# Substitutions in a minibinder against D-aminoacyl-tRNA deacylase

A surface that mixes acidic side chains, exposed backbone and nonpolar patches asks a binder to cover the nonpolar parts without leaving polar groups unpartnered. A 75-residue helical minibinder faces this problem at a site on D-aminoacyl-tRNA deacylase from Leptotrichiaceae. All structures and binding effects described here come from computation, not measurement.

Target sequence: MKIIIQKVNFAKIFVNEKFKGEIGTGIVAYVGISNEDTEKDINFCIDKLINLRIFNDENNKMNLSLKDVNGELLVVSNFTIYGNTKKGRRPSYTDSAPAEKAYKIYDLFLKKLEEVDTRVETGEFGEYMKIVSENDGPVNLIIDSQ

Starting binder: MTAAEEILAGARDFVELFFGVYYRRYGYTPEEAAESTRRLFIRRYLTDNDELTEADKRRILVYADRLIAEARAAQ

This is the structural model for those sequences.
Amino acid sequence: MKIIIQKVNFAKIFVNEKFKGEIGTGIVAYVGISNEDTEKDINFCIDKLINLRIFNDENNKMNLSLKDVNGELLVVSNFTIYGNTKKGRRPSYTDSAPAEKAYKIYDLFLKKLEEVDTRVETGEFGEYMKIVSENDGPVNLIIDSQ
Amino acid sequence: MTAAEEILAGARDFVELFFGVYYRRYGYTPEEAAESTRRLFIRRYLTDNDELTEADKRRILVYADRLIAEARAAQ
């Protein structure tokens, strides 16, 4: 599983041009799902989302986690993260899970996030989504469970 | 098995799953669920798929459209 994360002051999500939700201070997480992903990959990535120390403390050092700042989470399914750009100008997606498996893993990921004491906003799987955010830093990381 | 044959064999399960997700889970109308299911199918299996001829893409989409119409009518 690969998750691109962005530390944000706020983010808004629109699905098919309709407003769906917003978060304040927190993380936007773009979730890419591979053929090899299991519940173990989900657990690893959720732990990183909640506990990575990327938020500034009172001394302006990145010592605080999403949990420590009561930050919010915007979770977006995004299969293009597994795009292989090594050959030609057209990305290859052979490492990306089929849509049915990707949805099942994504759904389980969201269900496990409901067990965490963190406010979570989501998109809609497979839909066109517009995300408007203010990156803070910026701080952008790749969480890779494999 | 060819890429076209694999897509055709899985098309019913795909349509049943994603029409259900859009209609029941996301609360779309049957028309909206059908449209979203069709767009996802095209994007994931047909768009930029070099393993398929244009004739294969047309044949696959005709079959998918029939399955989507069946799912919509069942509501």
């Amino acid at each position: 599983m690969k998750i691109i994360i962005q530390k944000v002051n706020f983010a808004k999500i629109f699905v098919n041009e309709k407003f769906k939700g917003e978060i304040g201070t927190g993380i936007v997480a773009y979730v890419g799902i591979s053929n090899e992903d299991t519940e173990k990959d989900i657990n690893f990535c959720i732990d990183k989302l909640i506990n990575l120390r990327i938020f500034n403390d009172e001394n302006n050092k990145m010592n605080l986690s999403l949990k420590d700042v009561n930050g919010e989470l915007l979770v977006v399914s995004n299969f293009t993260i597994y795009g292989n750009t090594k050959k030609g100008r057209r990305p290859s997606y052979t490492d990306s899970a089929p849509a049915e498996k990707a949805y099942k893993i994504y759904d389980l990921f969201l269900k496990k996030l409901e067990e965490v004491d963190t406010r979570v906003e989501t998109g809609e799987f497979g839909e066109y989504m517009k995300i408007v955010s203010e990156n803070d830093g910026p701080v952008n990381l790749i969480i890779d469970s494999q | 098995m060819t890429a076209a044959e694999e897509i055709l064999a899985g098309a019913r399960d795909f349509v049943e799953l994603f029409f259900g997700v859009y209609y029941r889970r996301y609360g779309y109308t049957p028309e909206e669920a059908a449209e979203s299911t069709r767009r996802l199918f095209i994007r994931r299996y047909l768009t930029d798929n070099d393993e398929l001829t244009e004739a294969d893409k047309r044949r696959i989409l005709v079959y998918a459209d029939r399955l989507i119409a069946e799912a919509r009518a069942a509501q």

Substitutions always refer to the binder. Each round modifies the running best, initially the starting binder, and is compared with it.

## Round 1: G10P + F18L

In binder helix 1, G10 grazes target E100, while F18 rests against target A99, E100, Y103 and F125. With G10P + F18L, binding drops, per the model. L18 retains only target F125, P10 makes no lasting contact, and binder Y45 loses its hydrogen bond to target E100. Leucine probably underfills the space and proline may strain the helix, but their effects are not separated.

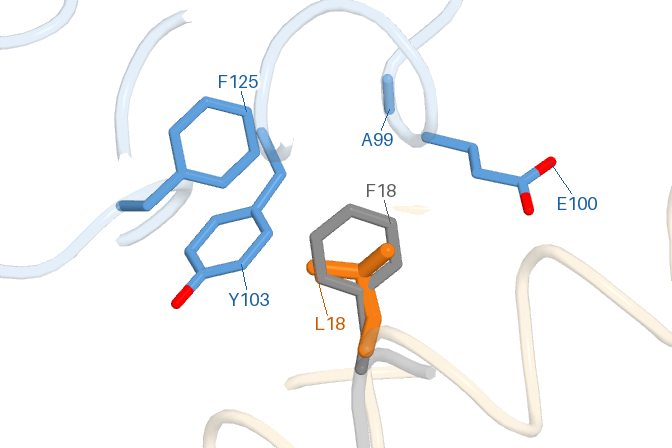
F18L beside target A99, E100, Y103 and F125, with the old side chain gray, the new one orange and target residues blue. Each close-up shows one of several predicted models, with close polar atoms joined by dashes; the discussion ignores those that don't recur across predictions.

## Round 2: L17M + Y26K + R39K

In helix 1, binder L17 lies against target E100, and binder Y26 contacts target E124 and hydrogen-bonds to the target F125 backbone. Binder R39, in helix 2, forms a salt bridge with target E127. The variant is predicted to bind far less tightly than the running best. It cannot be placed reliably on the target, so contacts offer no explanation, although losing the tyrosine is a plausible cost.

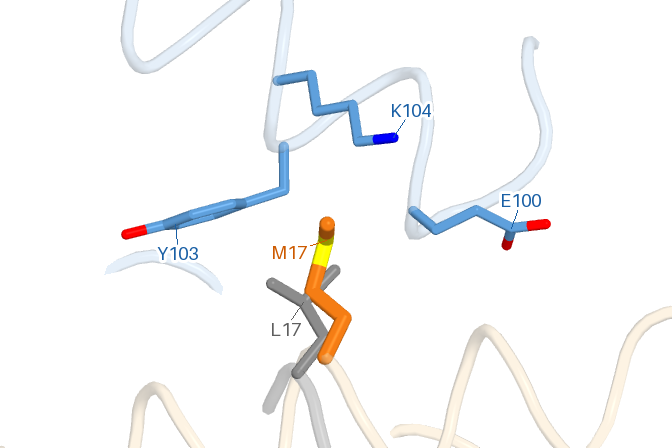
L17M with target E100, Y103 and K104.

## Round 3: L17F + S36Y

Binder L17 touches target E100, and binder S36, in helix 2, hydrogen-bonds to target E127. The L17F + S36Y change seems to hurt predicted binding badly. No dependable binding geometry emerges. Both substitutions add bulk, and either could crowd the interface.

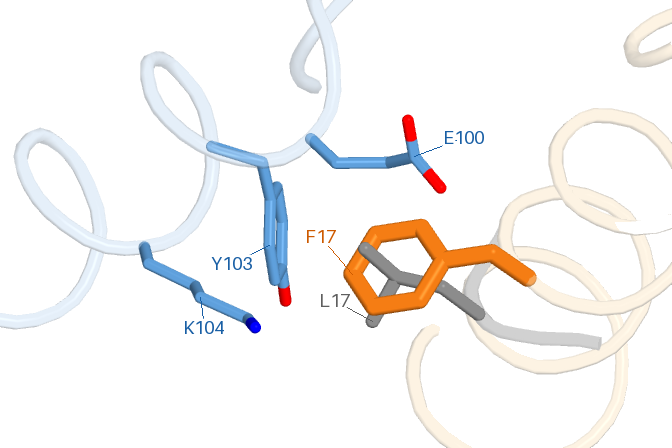
L17F with target E100, Y103 and K104.

## Round 4: R43L + R44H

In helix 2, binder R43 hydrogen-bonds to the target G126 backbone, while binder R44 contacts target F79 and A99 and bonds to the target A97 backbone. Modelled binding under R43L + R44H is roughly preserved, and the pair is not adopted. L43 only brushes target F79, whereas H44 meets target P98 and A99 and bonds to the latter's backbone. Neither arginine appears essential.

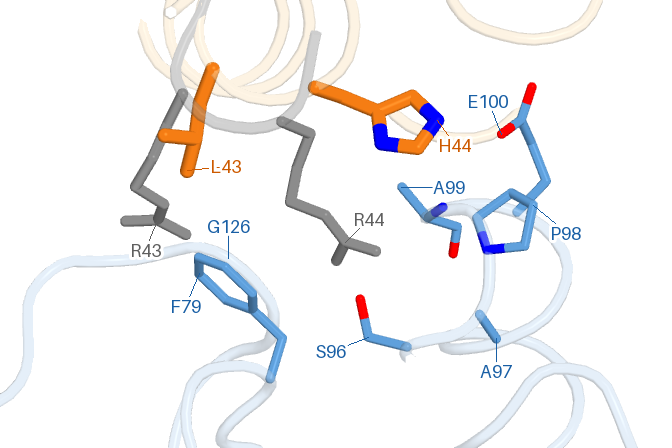
R43L + R44H with target F79, A97, P98, A99 and G126.

## Round 5: F18I

The ring of binder F18 spans target A99, E100, Y103 and F125. If F18I is made alone, predicted binding goes down. I18 reaches only target F125, and a new contact between binder L40 and target G126 does not compensate. As with leucine, a smaller aliphatic group seems unable to cover the patch.

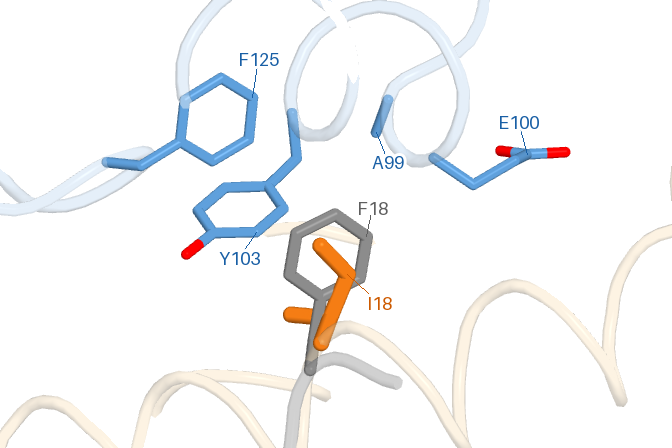
F18I with target A99, E100, Y103 and F125.

## Round 6: F18Y + Y45V

Binder F18 occupies that same patch, and binder Y45, in helix 2, hydrogen-bonds to target E100. With F18Y + Y45V, computed binding falls sharply. The arrangement of the complex becomes uncertain. The added hydroxyl may be hard to bury, while valine cannot make the hydrogen bond and is less suited to a helix. Either could be responsible.

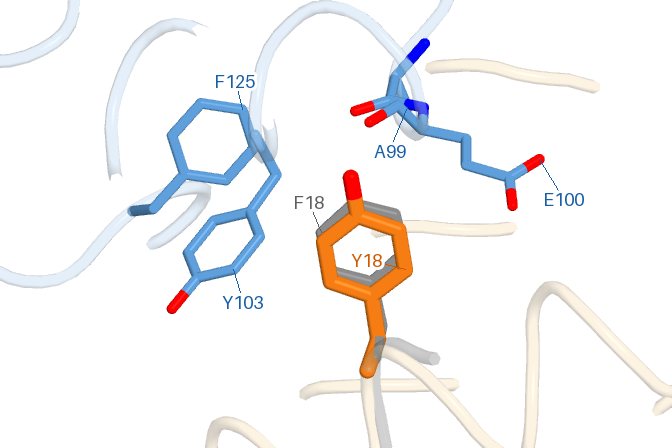
F18Y with target A99, E100, Y103 and F125.

## Round 7: Y22W

Binder Y22, in helix 1, hydrogen-bonds to the target F125 backbone and leans on target E127. The Y22W variant is predicted to bind much less tightly than the running best. W22 contacts target G126 and E127 and hydrogen-bonds to the latter, but the backbone bond is gone. This suggests that the placement of the tyrosine hydroxyl matters more than extra aromatic surface.

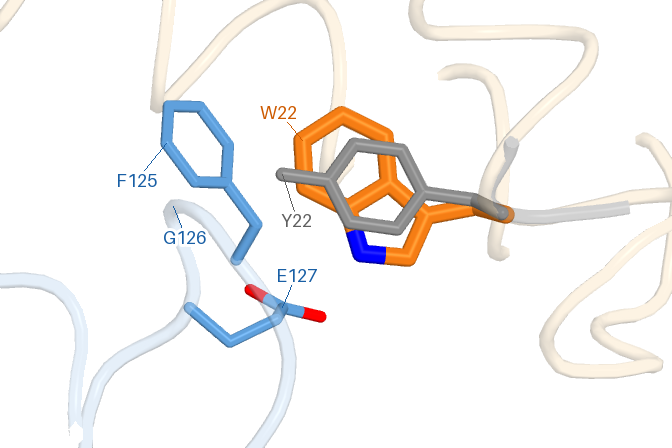
Y22W with target F125, G126 and E127.

## Round 8: R44D

Binder R44 lies against target F79 and A99 and bonds to the target A97 backbone. The R44D change seems to help in the model, and it is carried forward. D44 touches target A99 and hydrogen-bonds to its backbone, and binder L40 also gains contact with that alanine. Target A99 sits at the start of a helix, where a free backbone NH and partial positive charge probably suit a short carboxylate.

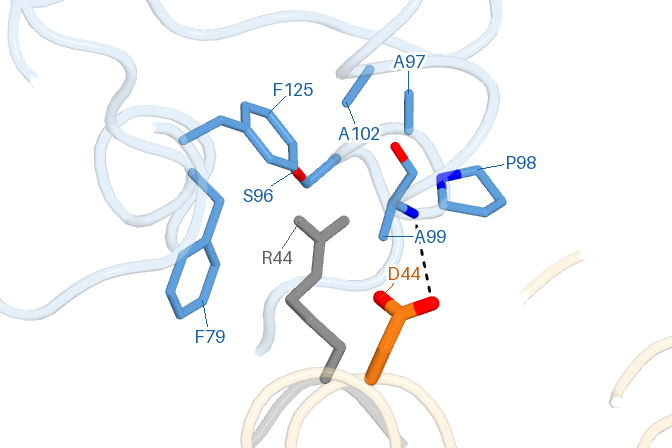
R44D with target F79, A97, P98 and A99.

## Round 9: D44S + Y45K

In the running best, binder D44 bonds to the target A99 backbone, and binder Y45 now only skims target E100. Predicted binding under D44S + Y45K is improved, and both substitutions are kept. K45 forms a salt bridge with target E100, while S44 hardly reaches target A99. Binder F14 and L40 also lose target A99, and binder R43 loses target F79. The new charge pair plausibly outweighs these losses, though this round does not isolate it.

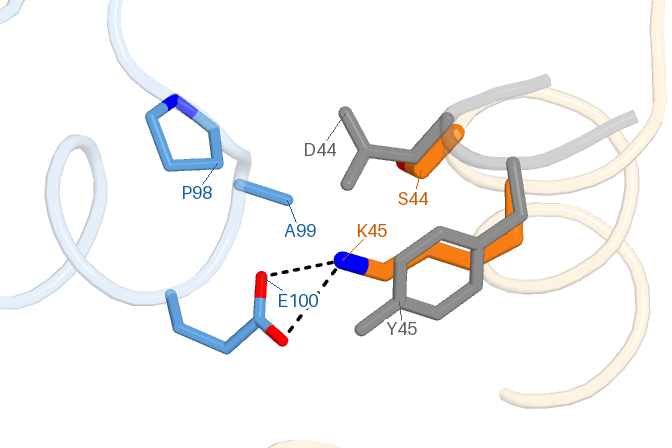
D44S + Y45K with target P98, A99 and E100.

## Round 10: R25V + Y28L

Binder R25, in helix 1, hydrogen-bonds to target Y103 and pairs with target D107. In the following loop, binder Y28 contacts and hydrogen-bonds to target E124 and E127. If R25V + Y28L is made, expected binding goes down steeply. The model finds no trustworthy placement, perhaps because nonpolar side chains cannot partner these carboxylates.

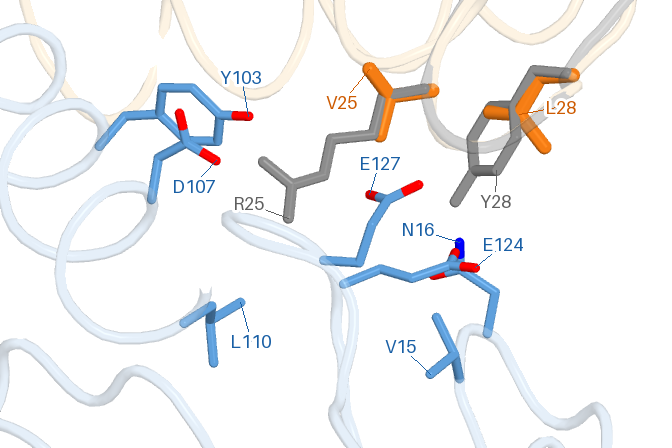
R25V + Y28L, laid onto the earlier design's pose, with target Y103, D107, E124 and E127.

## Round 11: K45E

Binder K45 forms a salt bridge with target E100. With K45E, binding drops, per the model. E45 has no persistent target contact, although binder F14 regains target A99. Reversing only this charge supports the inference that the lysine's pairing is useful.

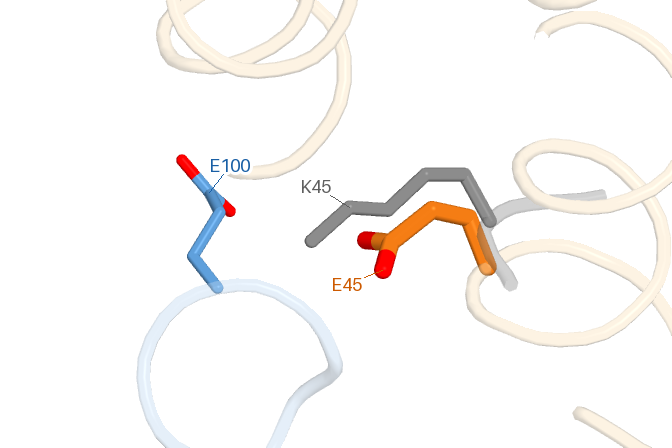
K45E with target E100.

## Round 12: Y28K + S44D + A64L

Binder Y28 bonds to target E124 and E127, binder S44 grazes target A99, and binder A64, in helix 3, has no lasting target contact. The variant is predicted to bind more tightly than the running best and replaces it. K28 forms salt bridges with both glutamates. D44 contacts target P98 and A99 and restores the backbone bond, despite lying near the like charge of target E100. Binder L40 and R43 regain target A99 and F79, respectively, while L64 stays off the interface. The salt bridges and backbone bond are likely contributors, but no single substitution can be credited.

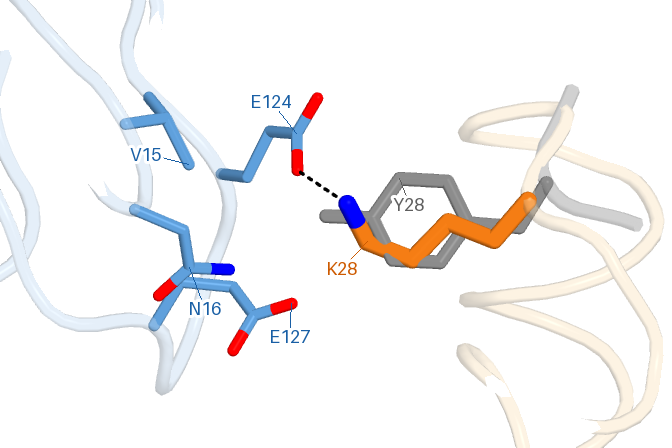
Y28K with target N16, E124 and E127.

## Round 13: F14K + Y22S + K28N

Binder F14, in helix 1, rests on target E100, binder Y22 bonds to the target F125 backbone, and binder K28 bridges target E124 and E127. The combined change seems to hurt modelled binding severely. No well-defined complex results. Removing two aromatic rings and the loop's charge together probably costs both packing and polar partners.

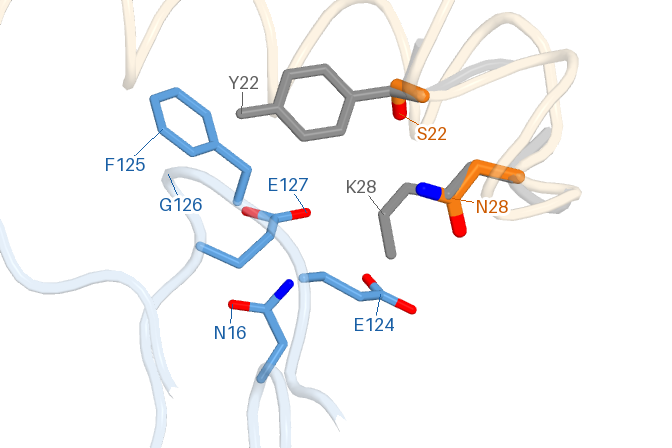
Y22S + K28N, laid onto the earlier design's pose, with target E124, F125, G126 and E127.

## Round 14: R39K + R43I

Binder R39 pairs with target E127, while binder R43 contacts target F79 and G126 and bonds to the glycine's backbone. Computed binding under R39K + R43I is about preserved, and the running best stands. K39 makes no stable contact, and I43 keeps only target F79. The lost interactions appear dispensable, perhaps partly because target E127 has other partners in binder K28 and S36.

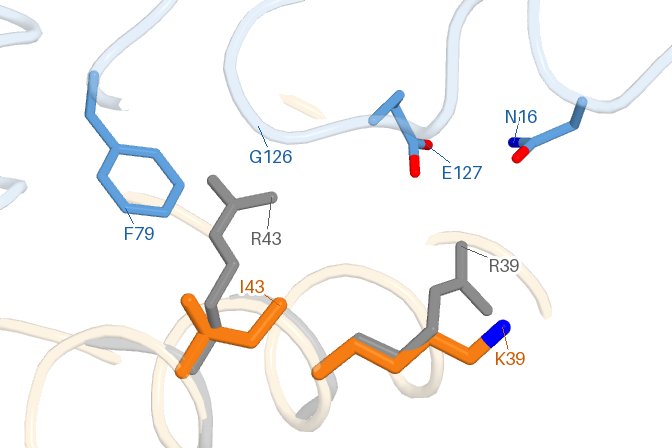
R39K + R43I with target F79, G126 and E127.

## Round 15: F18I

In the current running best, binder F18 still spans target A99, E100, Y103 and F125. If F18I is made in this background, predicted binding goes down. I18 makes only glancing contact with target Y103, though binder Y26 gains packing against target F125. The salt bridges added since round 5 apparently do not make the ring redundant.

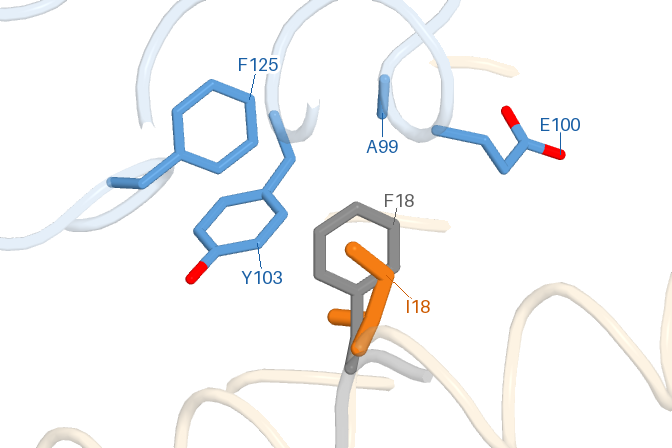
F18I with target A99, E100, Y103 and F125.

## Round 16: K45R

Binder K45 pairs with target E100. With K45R, binding drops, per the model. R45 keeps the salt bridge and binder F14 gains contact with target A99, so the contacts do not explain the decline.

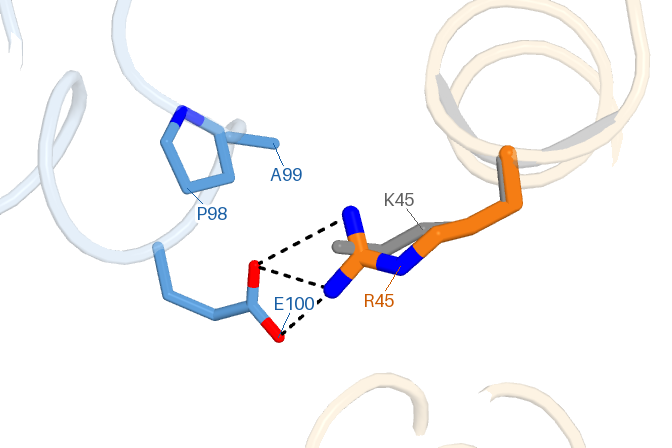
K45R with target P98, A99 and E100.

## The design carrying Y28K + R44D + Y45K + A64L

The best design overall is the round 12 variant, which ranks far above the starting binder in predicted binding and has a confidently modelled interface.

Final sequence: MTAAEEILAGARDFVELFFGVYYRRYGKTPEEAAESTRRLFIRDKLTDNDELTEADKRRILVYLDRLIAEARAAQ

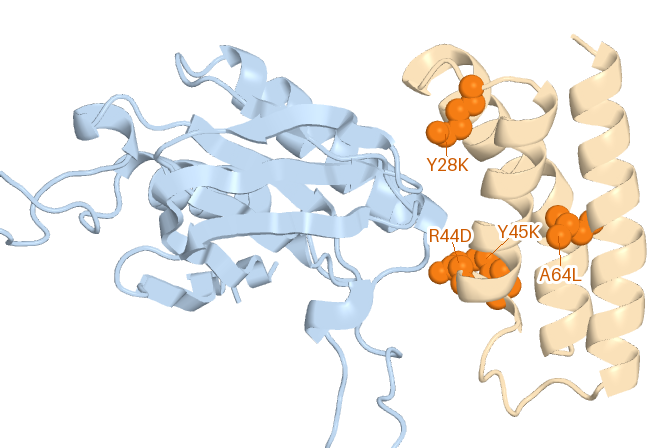
The whole final complex, with the target pale blue, the binder pale orange and side chains that differ from the start as orange spheres.

## What this target wants from a binder

The predictions favor an aromatic core on binder helix 1: phenylalanine at 18 to cover target A99, E100, Y103 and F125, and tyrosine at 22 to bond to the target F125 backbone. Around it, they favor lysine at binder position 45 opposite target E100 and aspartate at 44 against the target A99 backbone. Lysine at binder position 28, between target E124 and E127, belongs to the best combination but is not tested alone. Binder F14, L17, R25, Y26 and S36 are prudent to retain, although the evidence comes only from combined substitutions. Binder positions 39 and 43 appear more tolerant.

The predictions disfavor smaller aliphatic residues at binder position 18, tryptophan at 22, and glutamate or even arginine at 45. They also disfavor adding bulk at 17 and 36 together, or making both 25 and 28 nonpolar. Positive charge is therefore no general recipe for this acidic site: the preferred side chain depends on whether it faces a carboxylate, a backbone NH or a nonpolar patch.